Designing a minibinder for an Actinomycetes DUF402 domain-containing protein

Target sequence: MRVIRDDADGLVLWLPGGTPVLRAVLSDGRHMRETPLHERHRGGRASKRDVWRGDGVLKIAPTGAPWSVWVFWDADRHHRCWYINLEQRHVRDDAGIVTRDHELDVIVWPDGSTEIKDDDDLAAAVAAGRFTEHEAATFADDAQAAIRVVESWSPPFSSGWETWRPDPTWPTPQLPDDLASDH

Starting binder: RRFRLLISRYLFNENGEIFAVLNLYYDSEDGEYEIYLFTDDGITQVAESDDYDEAEEIFEEIARLLR

Structure prediction before any mutation:
């Protein structure tokens, strides 16, 4: 990973490698069918490896926000979407910054349209006692606040991050050991 | 979605600079909580457990030890 910006406006991190979130975002049928099924039939290692081999993600955490904004690109380096991850407002301690996922996400498509994801996951978390109904209502309000930022096209959506590129001189990251063995 | 991110910790070095990200995921296909470390060199799986409370304890211990 690389720190791109860390200032009063927030944190910007580059995480090379894939993320399970990108595959869920691309689940419009066509993109899921582009992955060869026979590679997945070689066992769970092939599926795990496919998830971790993506193009990386840029994570943008605005100061004080109960969300981060993740930027995804497709294989042709075209901007695929923005992903608003609802999460605990960042807590700093002497060991680092911590955040916990709130099981609620918003996809922002390049045309500016929005789509709320994982409502069922938040409902399941409430039923399991991980969150109260009051907390879940707060998370839903936070998602609506994030959507209003999109509707006004304010930072970070207006900041040009969709054109950002990792430095080509950065070395190829090592994958986890059990995935790297298949080279 | 196979991997669900549960907790993320951005780790400070002795100078208060972020040098790594530690992520706790749930892998729904293996039924395991898995902990990954992201550094400048790449991505390493550093632990796993089938119990959430154990995984969270390991996560916090690793975060403390990596300072």

All structures and binding effects described here are computed, not measured.

1. What does asparagine do in place of Ser8, whose backbone pairs the binder's first strand with target Thr99? Prediction: The mutant binds far more weakly. Asn8 keeps the pairing and hydrogen-bonds to target Lys59, but the binder shifts, loosening contacts at its Phe3, Tyr10 and Phe12. Asparagine may suit this strand poorly.

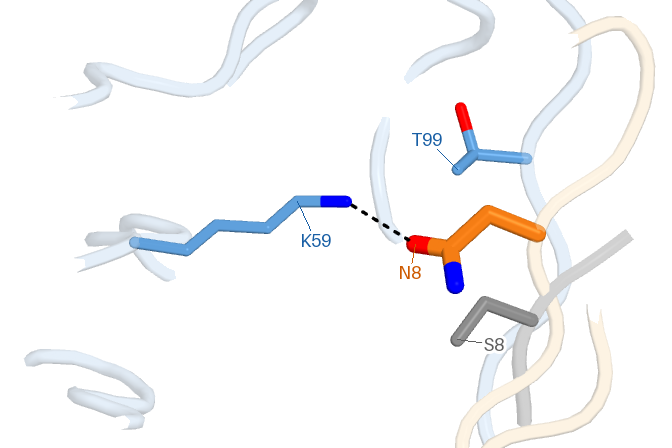
Asparagine (orange) in place of binder Ser8 (gray), with target Lys59 and Thr99 (blue). These views use one predicted model apiece and draw its polar contacts as dashes; the discussion ignores those that don't recur across predictions.

2. Binder loop residue Asp41 makes a backbone hydrogen bond with target Gln174. How does tyrosine fare in its place? Prediction: The effect is positive, and the mutant becomes the incumbent. The backbone bond persists, and no new contact explains the gain.

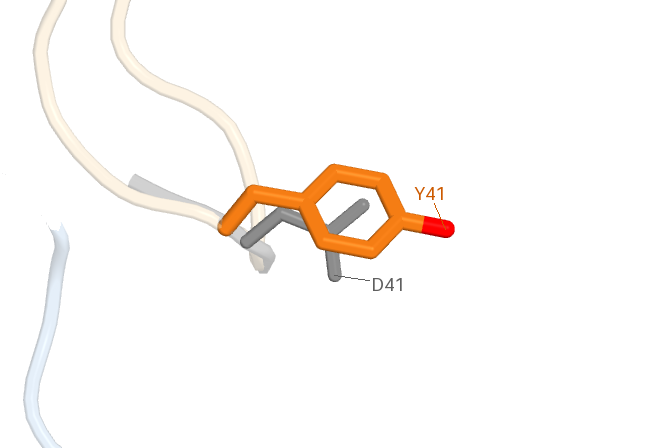
Tyrosine in place of binder Asp41, with no target residue near enough to draw.

3. Thr44, in the binder's fourth strand, has no stable contact with the target. Does isoleucine in its place matter? Prediction: It strengthens binding and is carried forward. Ile44 only grazes target Leu22 and Leu179, but a nonpolar, strand-favoring side chain may help settle this edge against them.

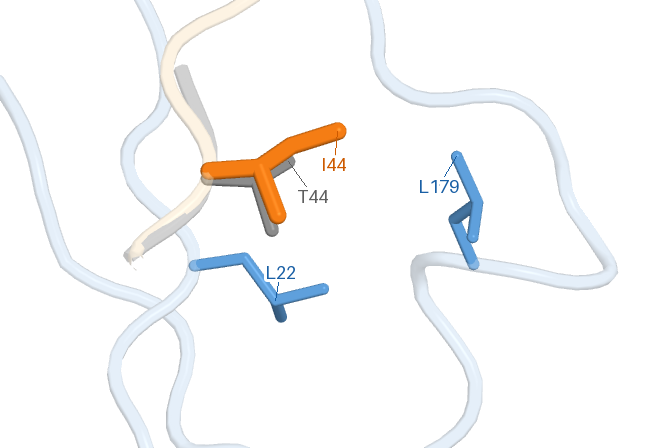
Isoleucine in place of binder Thr44 near target Leu22 and Leu179, with the old binder overlaid on the new pose.

4. In the incumbent, binder Phe12 lies along target Arg92 and Asp94 through Ile97, Tyr41 now rests against target Leu175, Pro176 and Leu179, and Ile43 meets target Thr19, Val21 and Trp52. What follows from tyrosine in place of Phe12, aspartate in place of Tyr41 and valine in place of Ile43? Prediction: Binding weakens greatly. Tyr12 loses its backbone bond to target Ala95, Asp41 gives up Pro176 and Leu179, and Val43 no longer reaches Thr19 or Trp52. Thinner packing is a plausible cause, though no edit is isolated.

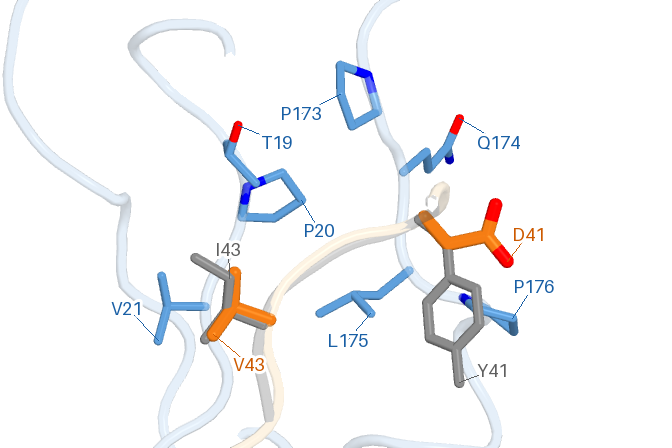
Valine in place of binder Ile43 and aspartate in place of Tyr41, near target Thr19 to Val21 and Pro173 to Pro176.

5. Besides Phe12, consider binder loop residues Asp30, hydrogen-bonded to target His31, and Arg67, touching target Ala95. What happens with leucine in place of Phe12, methionine in place of Asp30 and glutamine in place of Arg67? Prediction: The edits are tolerated, and the incumbent stays. Leu12 touches only target Gly96, Met30 meets His31 and Arg33, and Gln67 bonds to the Ala95 backbone. Gains and losses may cancel.

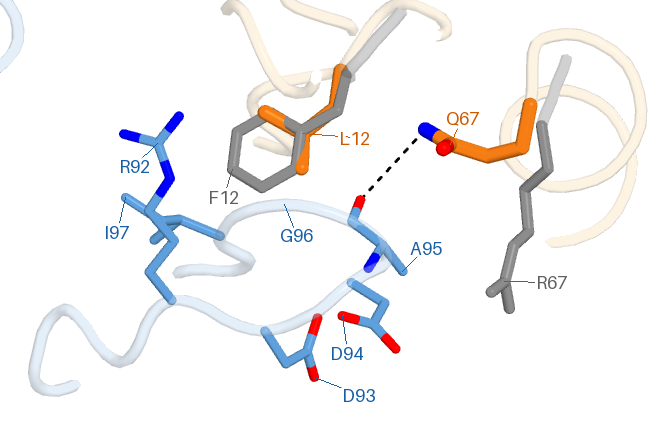
Leucine in place of binder Phe12 and glutamine in place of Arg67, beside target Arg92 to Ile97.

6. Binder Asp30 bonds to target His31 but also sits near the like charge of target Glu34. What about methionine in its place, alone? Prediction: Binding is essentially unchanged, so the edit is not kept. Met30 just brushes target His31 and Arg33; relief from repulsion may offset the lost bond.

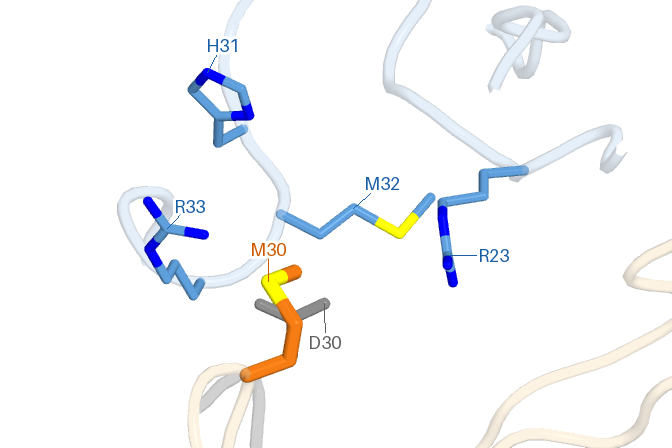
Methionine in place of binder Asp30, near target Arg23 and His31 to Arg33.

7. Binder Thr39 pairs with the backbone of target Met1, Asp40 skims target Met1 and Pro173, and Phe12 lines the target's Arg92 loop. How do tyrosine in place of Phe12, aspartate in place of Thr39 and glutamate in place of Asp40 fare? Prediction: The effect is strongly negative. Tyr12 hydrogen-bonds to Arg92 and Asp39 stays paired, but the binder moves, and its Arg1 loses a salt bridge to target Asp105. Tyr12 also appeared in mutant 4, making it a suspect, though never on its own.

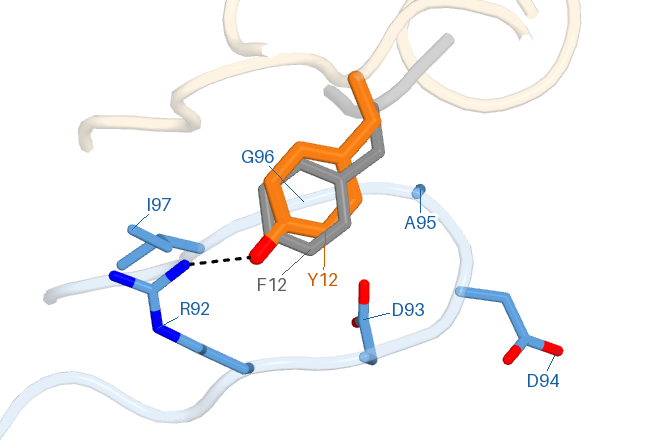
Tyrosine in place of binder Phe12, beside target Arg92 to Ile97.

8. In the binder's first strand, Ile7 touches target Arg100, and Tyr10 covers target Leu11, Leu13 and Ile97. What comes of phenylalanine in place of Ile7 and leucine in place of Tyr10, with asparagine in place of Thr39, the partner of target Met1? Prediction: The combination is highly damaging. Backbone pairing survives, but Leu10 falls short of Leu13, and Phe7 still touches Arg100 while binder Glu56 loses its salt bridge there. Either disturbance could contribute, as could Asn39.

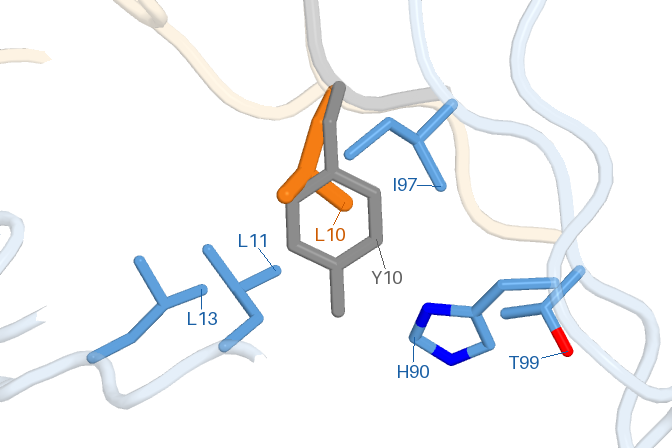
Leucine in place of binder Tyr10, with target Leu11, Leu13, His90, Ile97 and Thr99.

9. Binder Ser8 meets target Thr99 only through its backbone, Phe12 lines the target's Arg92 loop, and Asp30 bonds to target His31. What results from threonine in place of Ser8, leucine in place of Phe12 and methionine in place of Asp30? Prediction: The mutant binds more tightly and takes over as incumbent. Thr8 adds packing against Thr99, Leu12 meets target Gly96 and Ile97, and Met30 meets target Met32 and Arg33. Binder Tyr10 also gains a hydrogen bond to target Lys59. Mutant 5 had Leu12 and Met30 without benefit, which points toward Thr8 without isolating it. Its branched side chain may support the strand better than serine or asparagine.

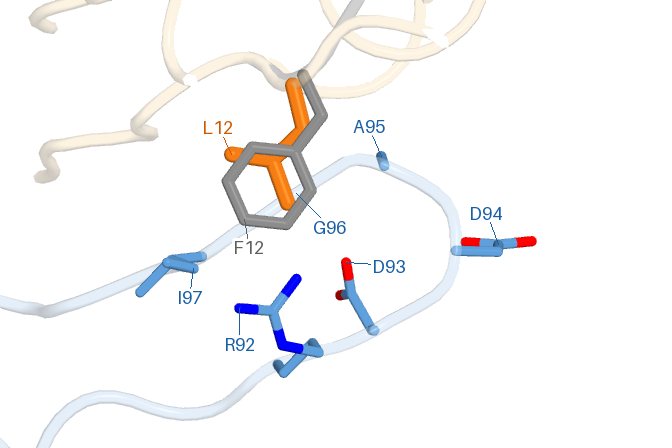
Leucine in place of binder Phe12, alongside target Arg92 to Ile97.

10. Binder Tyr41 pairs with target Gln174 and Leu175 and leans on Leu175, Pro176 and Leu179. What does aspartate in its place do now? Prediction: It is tolerated, leaving the incumbent in place. Asp41 keeps the backbone bonds without the packing, while binder Ile44 picks up Leu175. That compensation may explain why tyrosine matters less than in mutant 2.

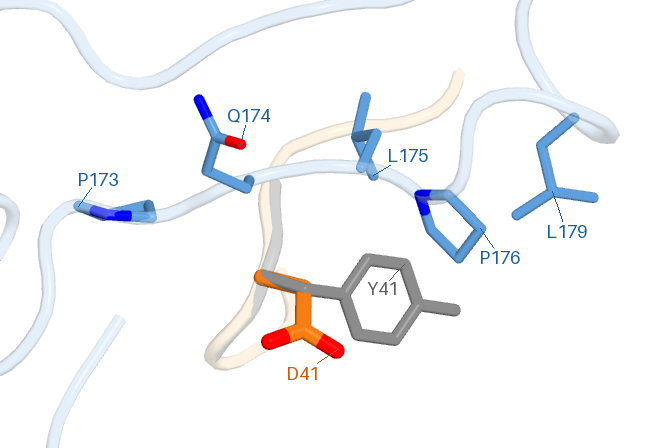
Aspartate in place of binder Tyr41, near target Pro173 to Pro176 and Leu179.

11. Binder Arg1 bonds to target Tyr83, Asp105 and Asp118; Leu12 touches target Gly96 and Ile97; and Gln45, in the fourth strand, engages target Leu22 to Ala24 and Arg45. What about isoleucine in place of Arg1, phenylalanine in place of Leu12 and glutamate in place of Gln45? Prediction: Together they weaken binding. Ile1 finds no lasting partner and Glu45 loses Arg45, although Phe12 adds target Leu11 and Arg92. Removing a positive charge from an acidic patch is a likely cause.

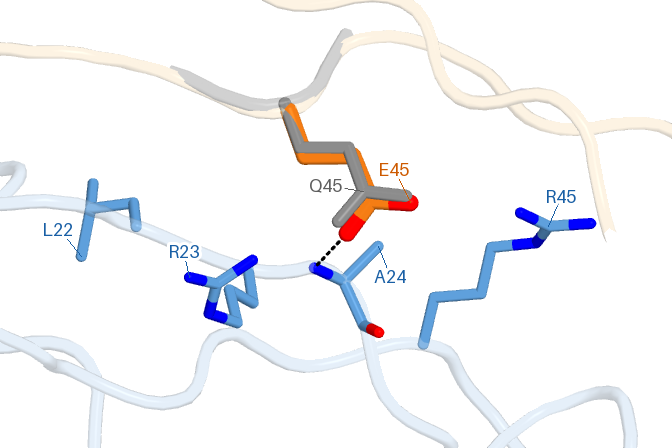
Glutamate in place of binder Gln45, with target Leu22 to Ala24 and Arg45.

12. Binder Tyr10 nestles among target Leu11, Leu13, His90 and Ile97 and hydrogen-bonds to Lys59. How does aspartate fare in its place? Prediction: Binding is much weaker, and the mutant cannot be placed reliably on the target. A short, charged side chain probably cannot fill this largely nonpolar site.

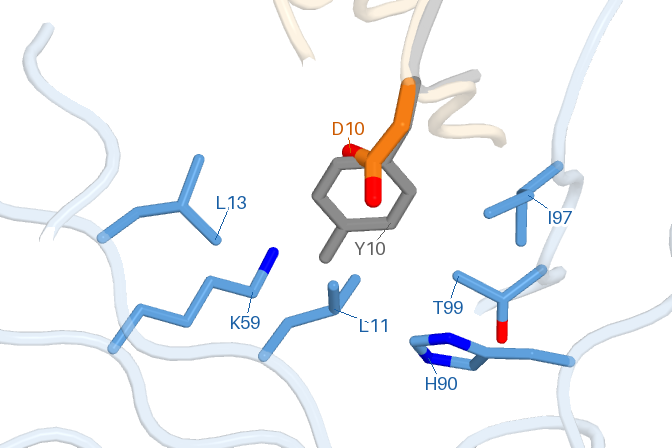
Aspartate in place of binder Tyr10, overlaid on the earlier pose, with target Leu11, Leu13, Lys59, His90, Ile97 and Thr99.

13. What does lysine do in place of binder Arg1, the partner of target Tyr83, Asp105 and Asp118? Prediction: The effect is neutral, and Arg1 stays. Lys1 forms a salt bridge with target Asp121 instead, suggesting that charge matters more than the exact partner.

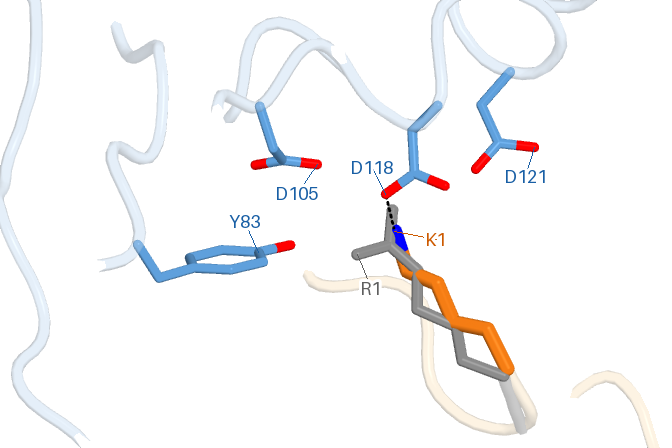
Lysine in place of binder Arg1, with target Tyr83, Asp105, Asp118 and Asp121.

14. Binder Gln45 runs along target Leu22 to Ala24 and bonds to Arg45. What does glutamate in its place do alone? Prediction: Binding holds about level, and the incumbent remains. Glu45 keeps the bonds to Leu22 and Ala24, which apparently suffice. By itself, this edit does not account for mutant 11.

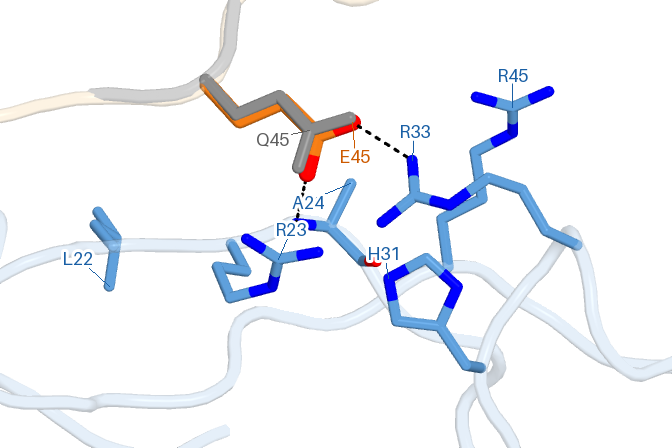
Glutamate in place of binder Gln45, near target Leu22 to Ala24, His31, Arg33 and Arg45.

15. Binder loop residue Glu29 forms a salt bridge with target Arg33. What happens with lysine in its place? Prediction: The reversal is tolerated but not adopted. Lys29 has no persistent target contact, so the bridge seems to contribute little.

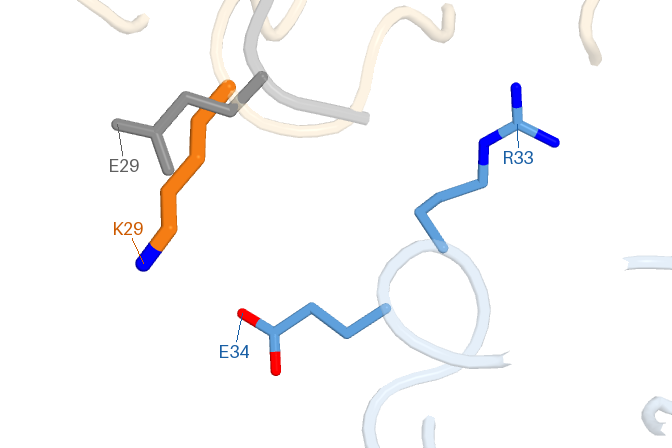
Lysine in place of binder Glu29, near target Arg33 and Glu34.

The best design is mutant 9, which carries Thr8, Leu12, Met30, Tyr41 and Ile44 and is predicted to bind far more tightly than the start: RRFRLLITRYLLNENGEIFAVLNLYYDSEMGEYEIYLFTDYGIIQVAESDDYDEAEEIFEEIARLLR

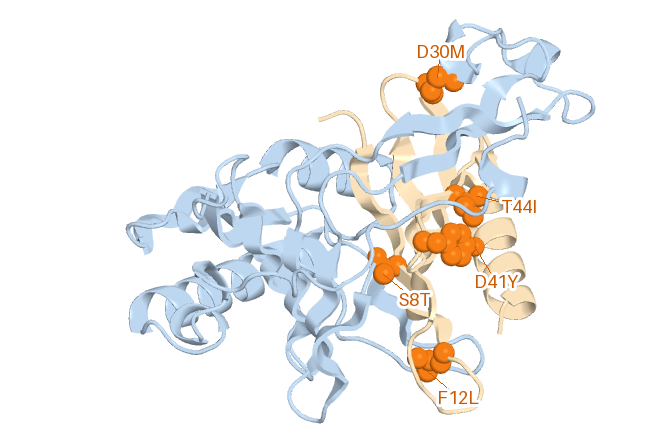
The final complex, with the target pale blue, the binder pale orange and side chains that differ from the start as orange spheres.

The predictions favor a binder whose first strand pairs with target Ile97 to Asp101 and whose fourth pairs with target Pro20 and Leu22. On the binder, they favor a large aromatic residue at position 10 against the target's leucines, probably threonine at 8, and arginine or lysine at 1 facing the target's aspartates. Isoleucine helps at 44 and is worth keeping at 43, near target Trp52. Leucine or phenylalanine serves at 12, tyrosine helps at 41 only in some settings, and 29, 30 and 45 accept the substitutions tried. The clearest things to avoid are asparagine at 8 and aspartate at 10. Tyrosine at 12, isoleucine at 1, leucine at 10, valine at 43 and replacements for Thr39 deserve caution, though their predicted harm appears only alongside other edits.